# Mutations in a minibinder against an AsnC family transcriptional regulator

The target was an AsnC family transcriptional regulator from Loktanella, possibly a single domain of it.

Target sequence: MTTCVFVQIRCTPGTTYDVADAIALREIHSELYSTSGDFDLLMKAYVPTDRDVGHFINESVAGIKGIERTLTTLTFKAF

Starting binder sequence: SPSEEEAEEEEFAELMRELVELARAHDYTIQLEQGDRFRLSLFDEDGWLEFDQSSPASGINEVLRRAVEKLRAESQ

Predicted complex (target, then binder):
Amino acid sequence: MTTCVFVQIRCTPGTTYDVADAIALREIHSELYSTSGDFDLLMKAYVPTDRDVGHFINESVAGIKGIERTLTTLTFKAF
Amino acid sequence: SPSEEEAEEEEFAELMRELVELARAHDYTIQLEQGDRFRLSLFDEDGWLEFDQSSPASGINEVLRRAVEKLRAESQ
Repeated sequence: MTTCVFVQIRCTPGTTYDVADAIALREIHSELYSTSGDFDLLMKAYVPTDRDVGHFINESVAGIKGIERTLTTLTFKAF
Repeated sequence: SPSEEEAEEEEFAELMRELVELARAHDYTIQLEQGDRFRLSLFDEDGWLEFDQSSPASGINEVLRRAVEKLRAESQ
């Protein structure tokens, strides 16, 4: 069983493509989308339940320039 | 210091692991916002907000400890 995590990312204006490229190189997401509204990117990732979710959160976007804030939602069930 | 930062990062990982285990057991939803401030929100199985605290980056682990303590109390 895996934990499905959604991360919404707000980028500094003009940096969204660079941020998306940096995330893609980490190969941790299953899906990555540009979005409108209060955030610029939406990442979906699966974290195995025997993996450390805390390390995932720390490492998912660490060191990527251009990120102003993130909102991470951990999910329990798929319907 | 590097050793203090390592200890805080290790504590963060331990607290998050416990929080996720507890939240899954109680059907809670977890949201964590990270930016200029950190904010942790927990929603119960009916969608009611049951925990909502924020801190500067230096206070993240204290917020997490409080959330874990809350859910541990509900496990009795």

Nothing was measured in the laboratory; all structures and outcomes were computed predictions.

## Arg37 to Glu

Binder Arg37, a loop residue with no steady target contact, was changed to Glu. According to the prediction, the mutant bound about as well as the starting sequence, which remained the working design. Glu37 also lacked a partner, probably explaining why the charge reversal mattered little.

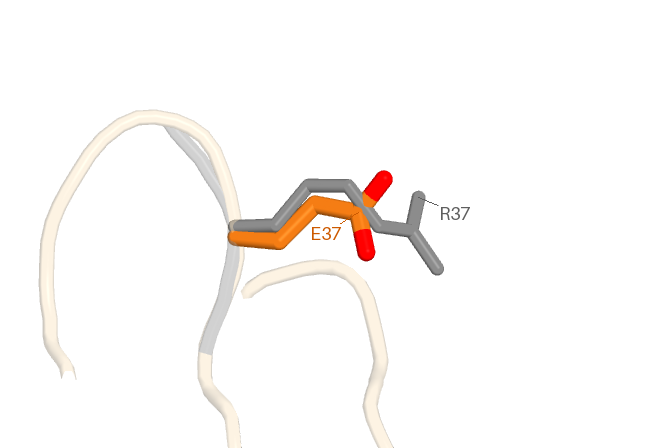
Arg37 to Glu, with the old side chain gray and the new one orange; target residues, blue in close-ups, were too distant to draw. These views use one predicted model apiece and draw its polar contacts as dashes; the discussion ignores those that don't recur across predictions.

## Thr29 to Val

Thr29, on the binder's first strand, only grazed target Thr73 and Leu74. Changing it to Val had no net effect on predicted binding, and the mutation was dropped. Val29 made the same marginal contacts, suggesting that the hydroxyl contributed little.

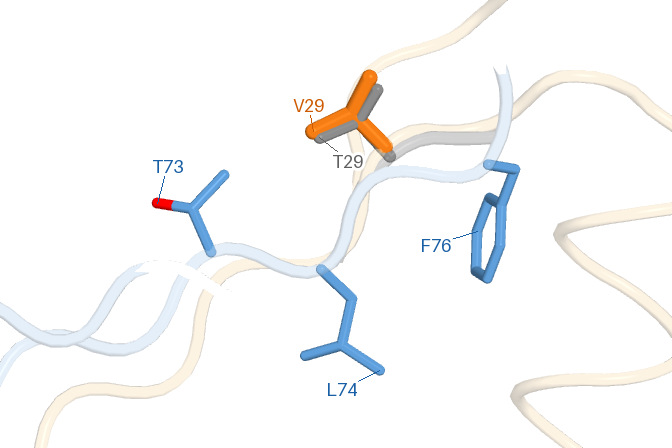
Thr29 to Val, with target Thr73, Leu74 and Phe76.

## Ile30 to Arg and Glu33 to Leu

On the same strand, Ile30 packed against target Leu74 and hydrogen-bonded to it backbone to backbone, while binder Glu33 formed a salt bridge with target Arg69. With Ile30 changed to Arg and Glu33 to Leu, much predicted affinity was lost, and the pair was discarded. The mutant could not be placed reliably on the target. A charge in a hydrophobic site, the removal of a salt bridge, or both could have been responsible.

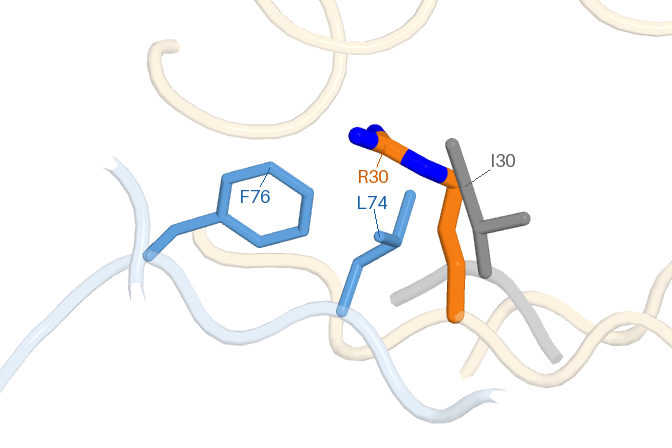
Ile30 to Arg, with target Leu74 and Phe76.

## Arg17 to Pro and Ile30 to Val

Arg17, in the binder's first helix and without a steady target contact, became Pro, and Ile30, against target Leu74, became Val. This mutant was predicted to bind better and became the working design.

Pro17 packed against target Arg51, while Val30 kept the Leu74 interactions and added target Phe76. Target Asp50 gained packing from binder Val20 and a salt bridge from binder Arg24. Proline usually disturbs helices, and here may have shifted this one favorably, but neither mutation was tested alone.

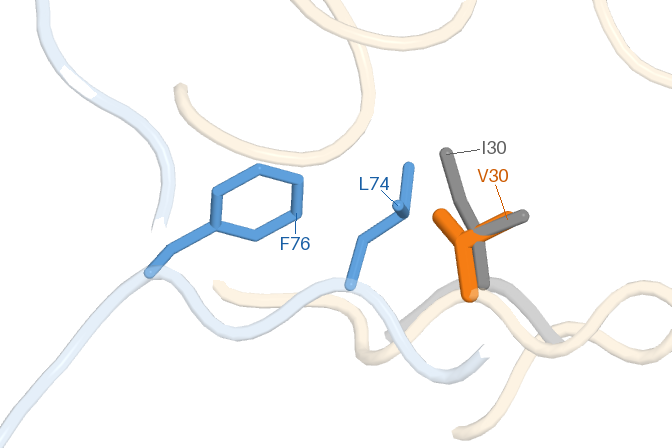
Ile30 to Val, with target Leu74 and Phe76.

## Ala23 to Asn and Arg24 to Phe

In the binder's first helix, Ala23 and Arg24 both lay against target Phe76. Arg24 also touched target Met1, hydrogen-bonded to Thr3 and paired with Asp50. Changing Ala23 to Asn and Arg24 to Phe severely impaired predicted binding, and neither was kept.

Asn23 hardly reached Phe76, Phe24 had no steady partner, and binder Val20 left target Asp50 and Val53. Losing the arginine's polar interactions was a plausible cause, although Asn23 may have contributed.

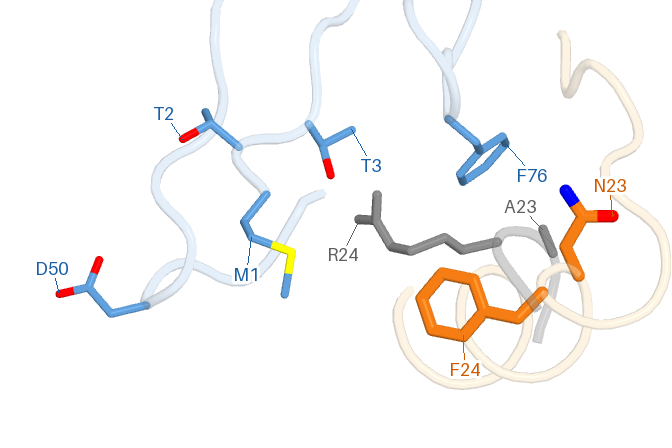
Arg24 to Phe and Ala23 to Asn, with target Met1, Thr3, Asp50 and Phe76.

## Leu32 to Asp

Binder strand residue Leu32 packed against target Ile57 and Leu74 and shared a backbone hydrogen bond with Thr72. Its mutation to Asp cost much of the predicted affinity, so Leu stayed. The backbone bond survived, but the side-chain packing disappeared and several helix contacts were lost. A carboxylate was probably poorly suited to these hydrophobic neighbors.

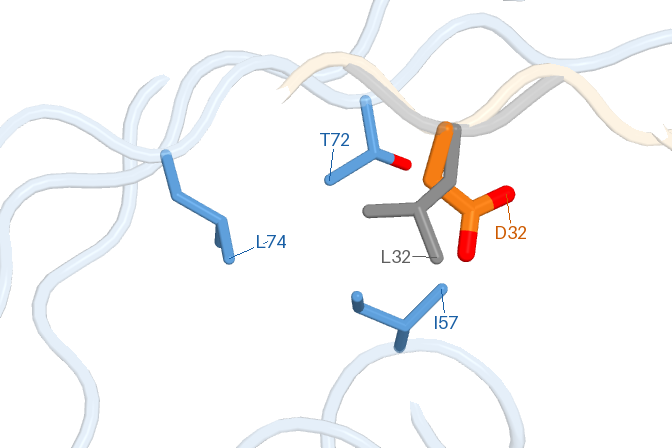
Leu32 to Asp, with target Ile57, Thr72 and Leu74.

## Met16 to Val and Gln31 to Thr

Binder helix residue Met16, resting on target Gly54, became Val. Binder strand residue Gln31, which packed against and hydrogen-bonded to target Thr73, became Thr. The mutant was predicted to bind much like the working design and was not adopted.

Val16 added target Val53, while Thr31 kept the packing without the hydrogen bond. The effects may have been small or may have cancelled.

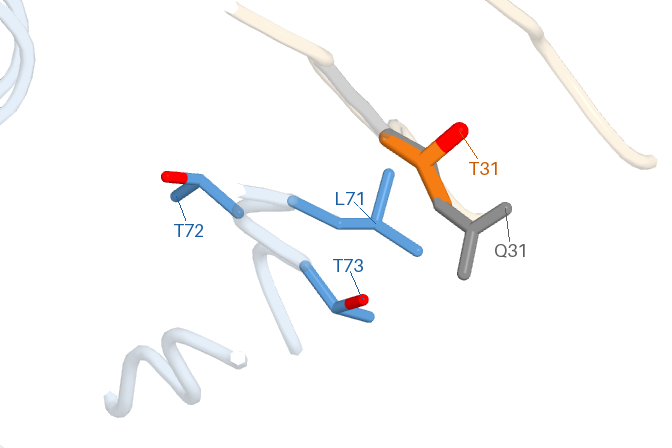
Gln31 to Thr, with target Leu71, Thr72 and Thr73.

## Gln34 to Trp

Binder strand residue Gln34 paired through its backbone with target Thr70. It was changed to Trp, and a large impairment of predicted binding followed, so Gln was retained. Trp34 kept the pairing and reached target Asn58, but binder Pro17 and Val20 lost target Arg51 and Asp50, respectively. The bulky ring may have displaced the helix.

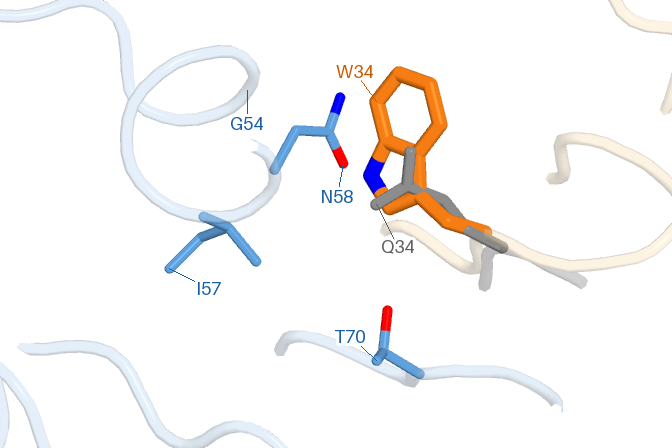
Gln34 to Trp, with target Gly54, Ile57, Asn58 and Thr70.

## Asp27 to Tyr and Gln34 to Ser

Binder loop residue Asp27, which brushed target Lys77, became Tyr, and Gln34, paired with target Thr70, became Ser. As a result, predicted affinity fell sharply, and both were discarded.

Tyr27 had no steady contact, Ser34 kept the backbone bond, and binder Val20 lost target Asp50, Val53 and Phe76. Both mutants at position 34 thus lost helix contacts, but the local contacts did not explain why, and Tyr27 may have played a part.

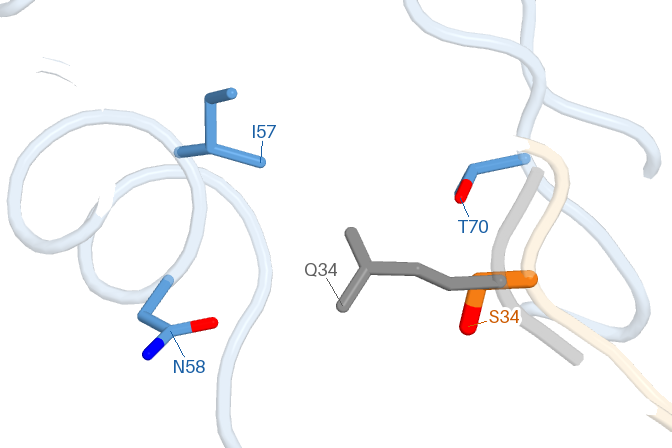
Gln34 to Ser, with target Ile57, Asn58 and Thr70.

## Ala23 to Phe and Gln31 to Ser

Binder Ala23, against target Phe76, became Phe, and Gln31, bonded to target Thr73, became Ser. In the prediction, this mutant bound worse than the working design and was set aside.

Phe23 still met Phe76, but binder Val30 no longer did, and Ser31 only skimmed the target strand. Crowding around Phe76 or the weaker contact with Thr73 could explain the decline.

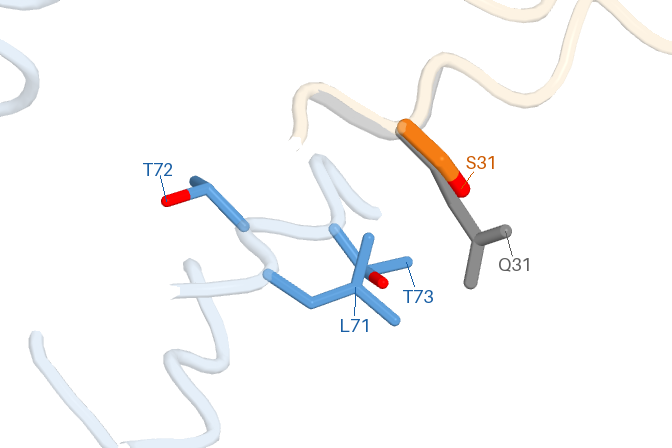
Gln31 to Ser, with target Leu71, Thr72 and Thr73.

## Arg24 to Lys and Gln31 to Thr

Binder Arg24 and Gln31 hydrogen-bonded to target Thr3 and Thr73, respectively. Changing Arg24 to Lys and Gln31 to Thr impaired predicted binding, and the working design stood.

Lys24 preserved the packing and the salt bridge to target Asp50, and Thr31 still touched Thr73, but both hydrogen bonds were gone. Because Thr31 had been tolerated alongside Val16, losing arginine's guanidinium group was the likelier cause, though this was not isolated.

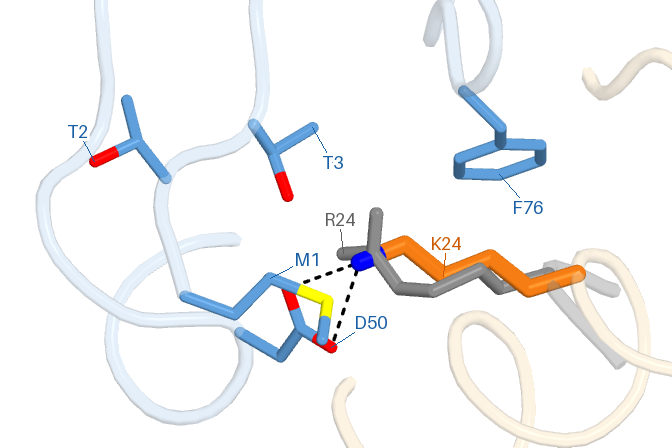
Arg24 to Lys, with target Met1, Thr3, Asp50 and Phe76.

## Glu21 to Asn

Binder helix residue Glu21 made only glancing contact with target Asp50. On mutation to Asn, predicted affinity was neither gained nor lost, and Glu stayed. Asn21 was equally peripheral, suggesting that any repulsion between the two acids was minor.

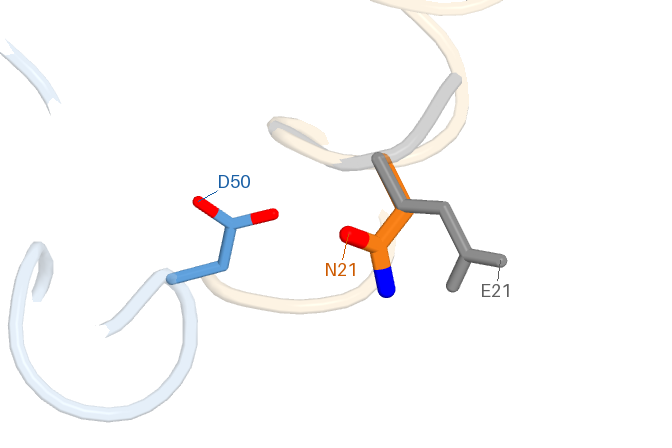
Glu21 to Asn, with target Asp50.

## Phe12 to Tyr

Binder helix residue Phe12, lying against target Gly54 and Asn58, became Tyr. The mutant was predicted to bind worse than the working design and was dropped.

Tyr12 exchanged Asn58 for target His55, which also gained a hydrogen bond from binder Glu9. However, binder Pro17 lost target Arg51, and binder Val20 lost target Asp50 and Val53. Accommodating the hydroxyl may have shifted the helix.

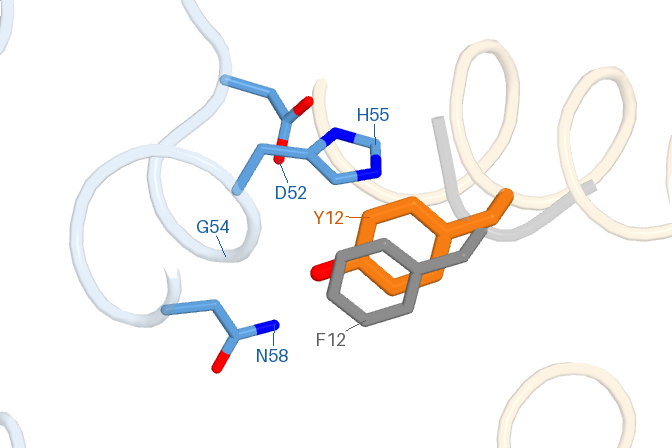
Phe12 to Tyr, with target Asp52, Gly54, His55 and Asn58.

## Phe12 to Tyr and Ala23 to Ser

Binder Phe12, on target Gly54 and Asn58, again became Tyr, while Ala23, on target Phe76, became Ser. Weaker predicted binding than the working design's followed, and neither was kept.

Ser23 retained Phe76. Tyr12 again moved to target His55, and binder Pro17 and Val20 again lost target Arg51 and Asp50. The repeated pattern suggested that Tyr12 could account for the decline.

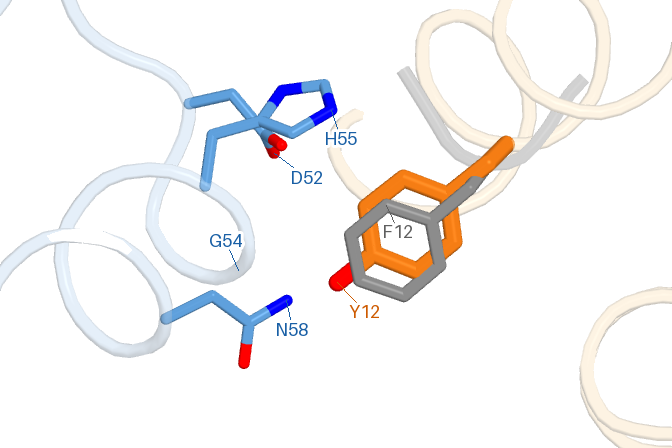
Phe12 to Tyr in the double mutant, with target Asp52, Gly54, His55 and Asn58.

## Ala13 to Tyr

Binder helix residue Ala13 had no steady target contact. With its mutation to Tyr, predicted affinity was gained, and the mutant became the working design.

Tyr13 packed against target Gly54 and His55 and hydrogen-bonded to Asn58, while binder Pro17 added target Asp50. The ring probably covered surface that alanine could not reach, while leaving binder Phe12 in place.

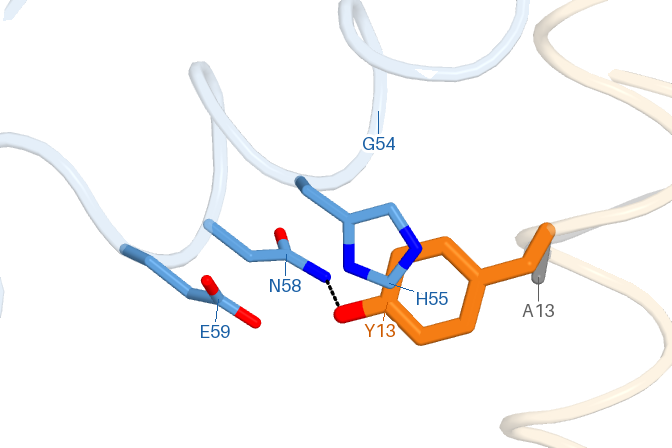
Ala13 to Tyr, with target Gly54, His55, Asn58 and Glu59.

## Met16 to Phe and Glu21 to Arg

Binder Met16, on target Gly54, became Phe, and Glu21, at the edge of target Asp50, became Arg. According to the prediction, the mutant bound worse than the working design, and it was discarded.

Phe16 added target Val53, Ile57 and Leu74, Arg21 formed no salt bridge, and binder Pro17 lost Asp50. The contacts did not clearly explain the decline, nor which mutation caused it.

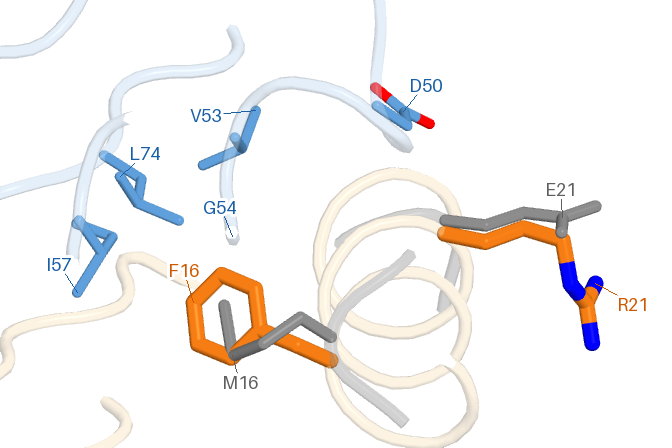
Met16 to Phe and Glu21 to Arg, with target Asp50, Val53, Gly54, Ile57 and Leu74.

## Arg17 to Pro, Ile30 to Val and Ala13 to Tyr combined

The best design carried these three mutations and was predicted to bind far better than the starting binder.

Final sequence: SPSEEEAEEEEFYELMPELVELARAHDYTVQLEQGDRFRLSLFDEDGWLEFDQSSPASGINEVLRRAVEKLRAESQ

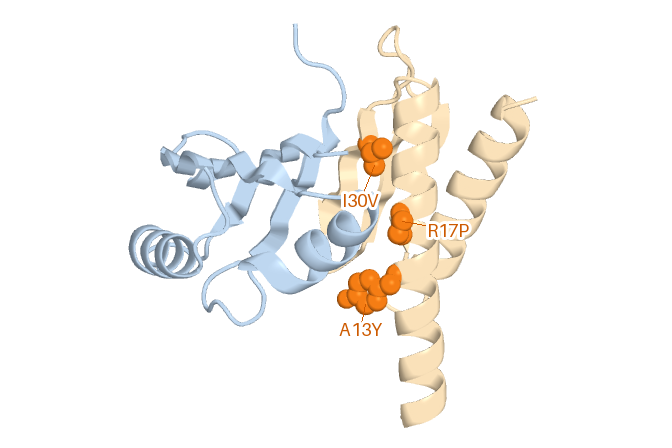
The final complex, with the target pale blue, the binder pale orange and the mutated side chains as orange spheres.

The predictions favored a binder strand paired with the target's strand, with backbone bonds from binder positions 30, 32 and 34 to target Leu74, Thr72 and Thr70. The preferred strand had hydrophobic Val30 and Leu32, Gln31 to hydrogen-bond with target Thr73, acidic Glu33 opposite target Arg69, and Gln retained at 34.

On the binder helix, they favored aromatic Phe12 and Tyr13 around target Gly54 and Asn58, Met or possibly Val at 16, and compact Pro17, Val20 and Ala23 across target Asp50, Arg51, Val53 and Phe76. Binder Arg24 reached both Thr3 and Asp50 of the target.

The predictions disfavored Asp at binder position 32, Tyr at 12 and Trp at 34. Less certainly, since the evidence came from double mutants, they also disfavored charge at 30, bulky rings at 16 or 23, and replacing Arg24. New contacts generally did not help when the helix lost existing ones near target Asp50.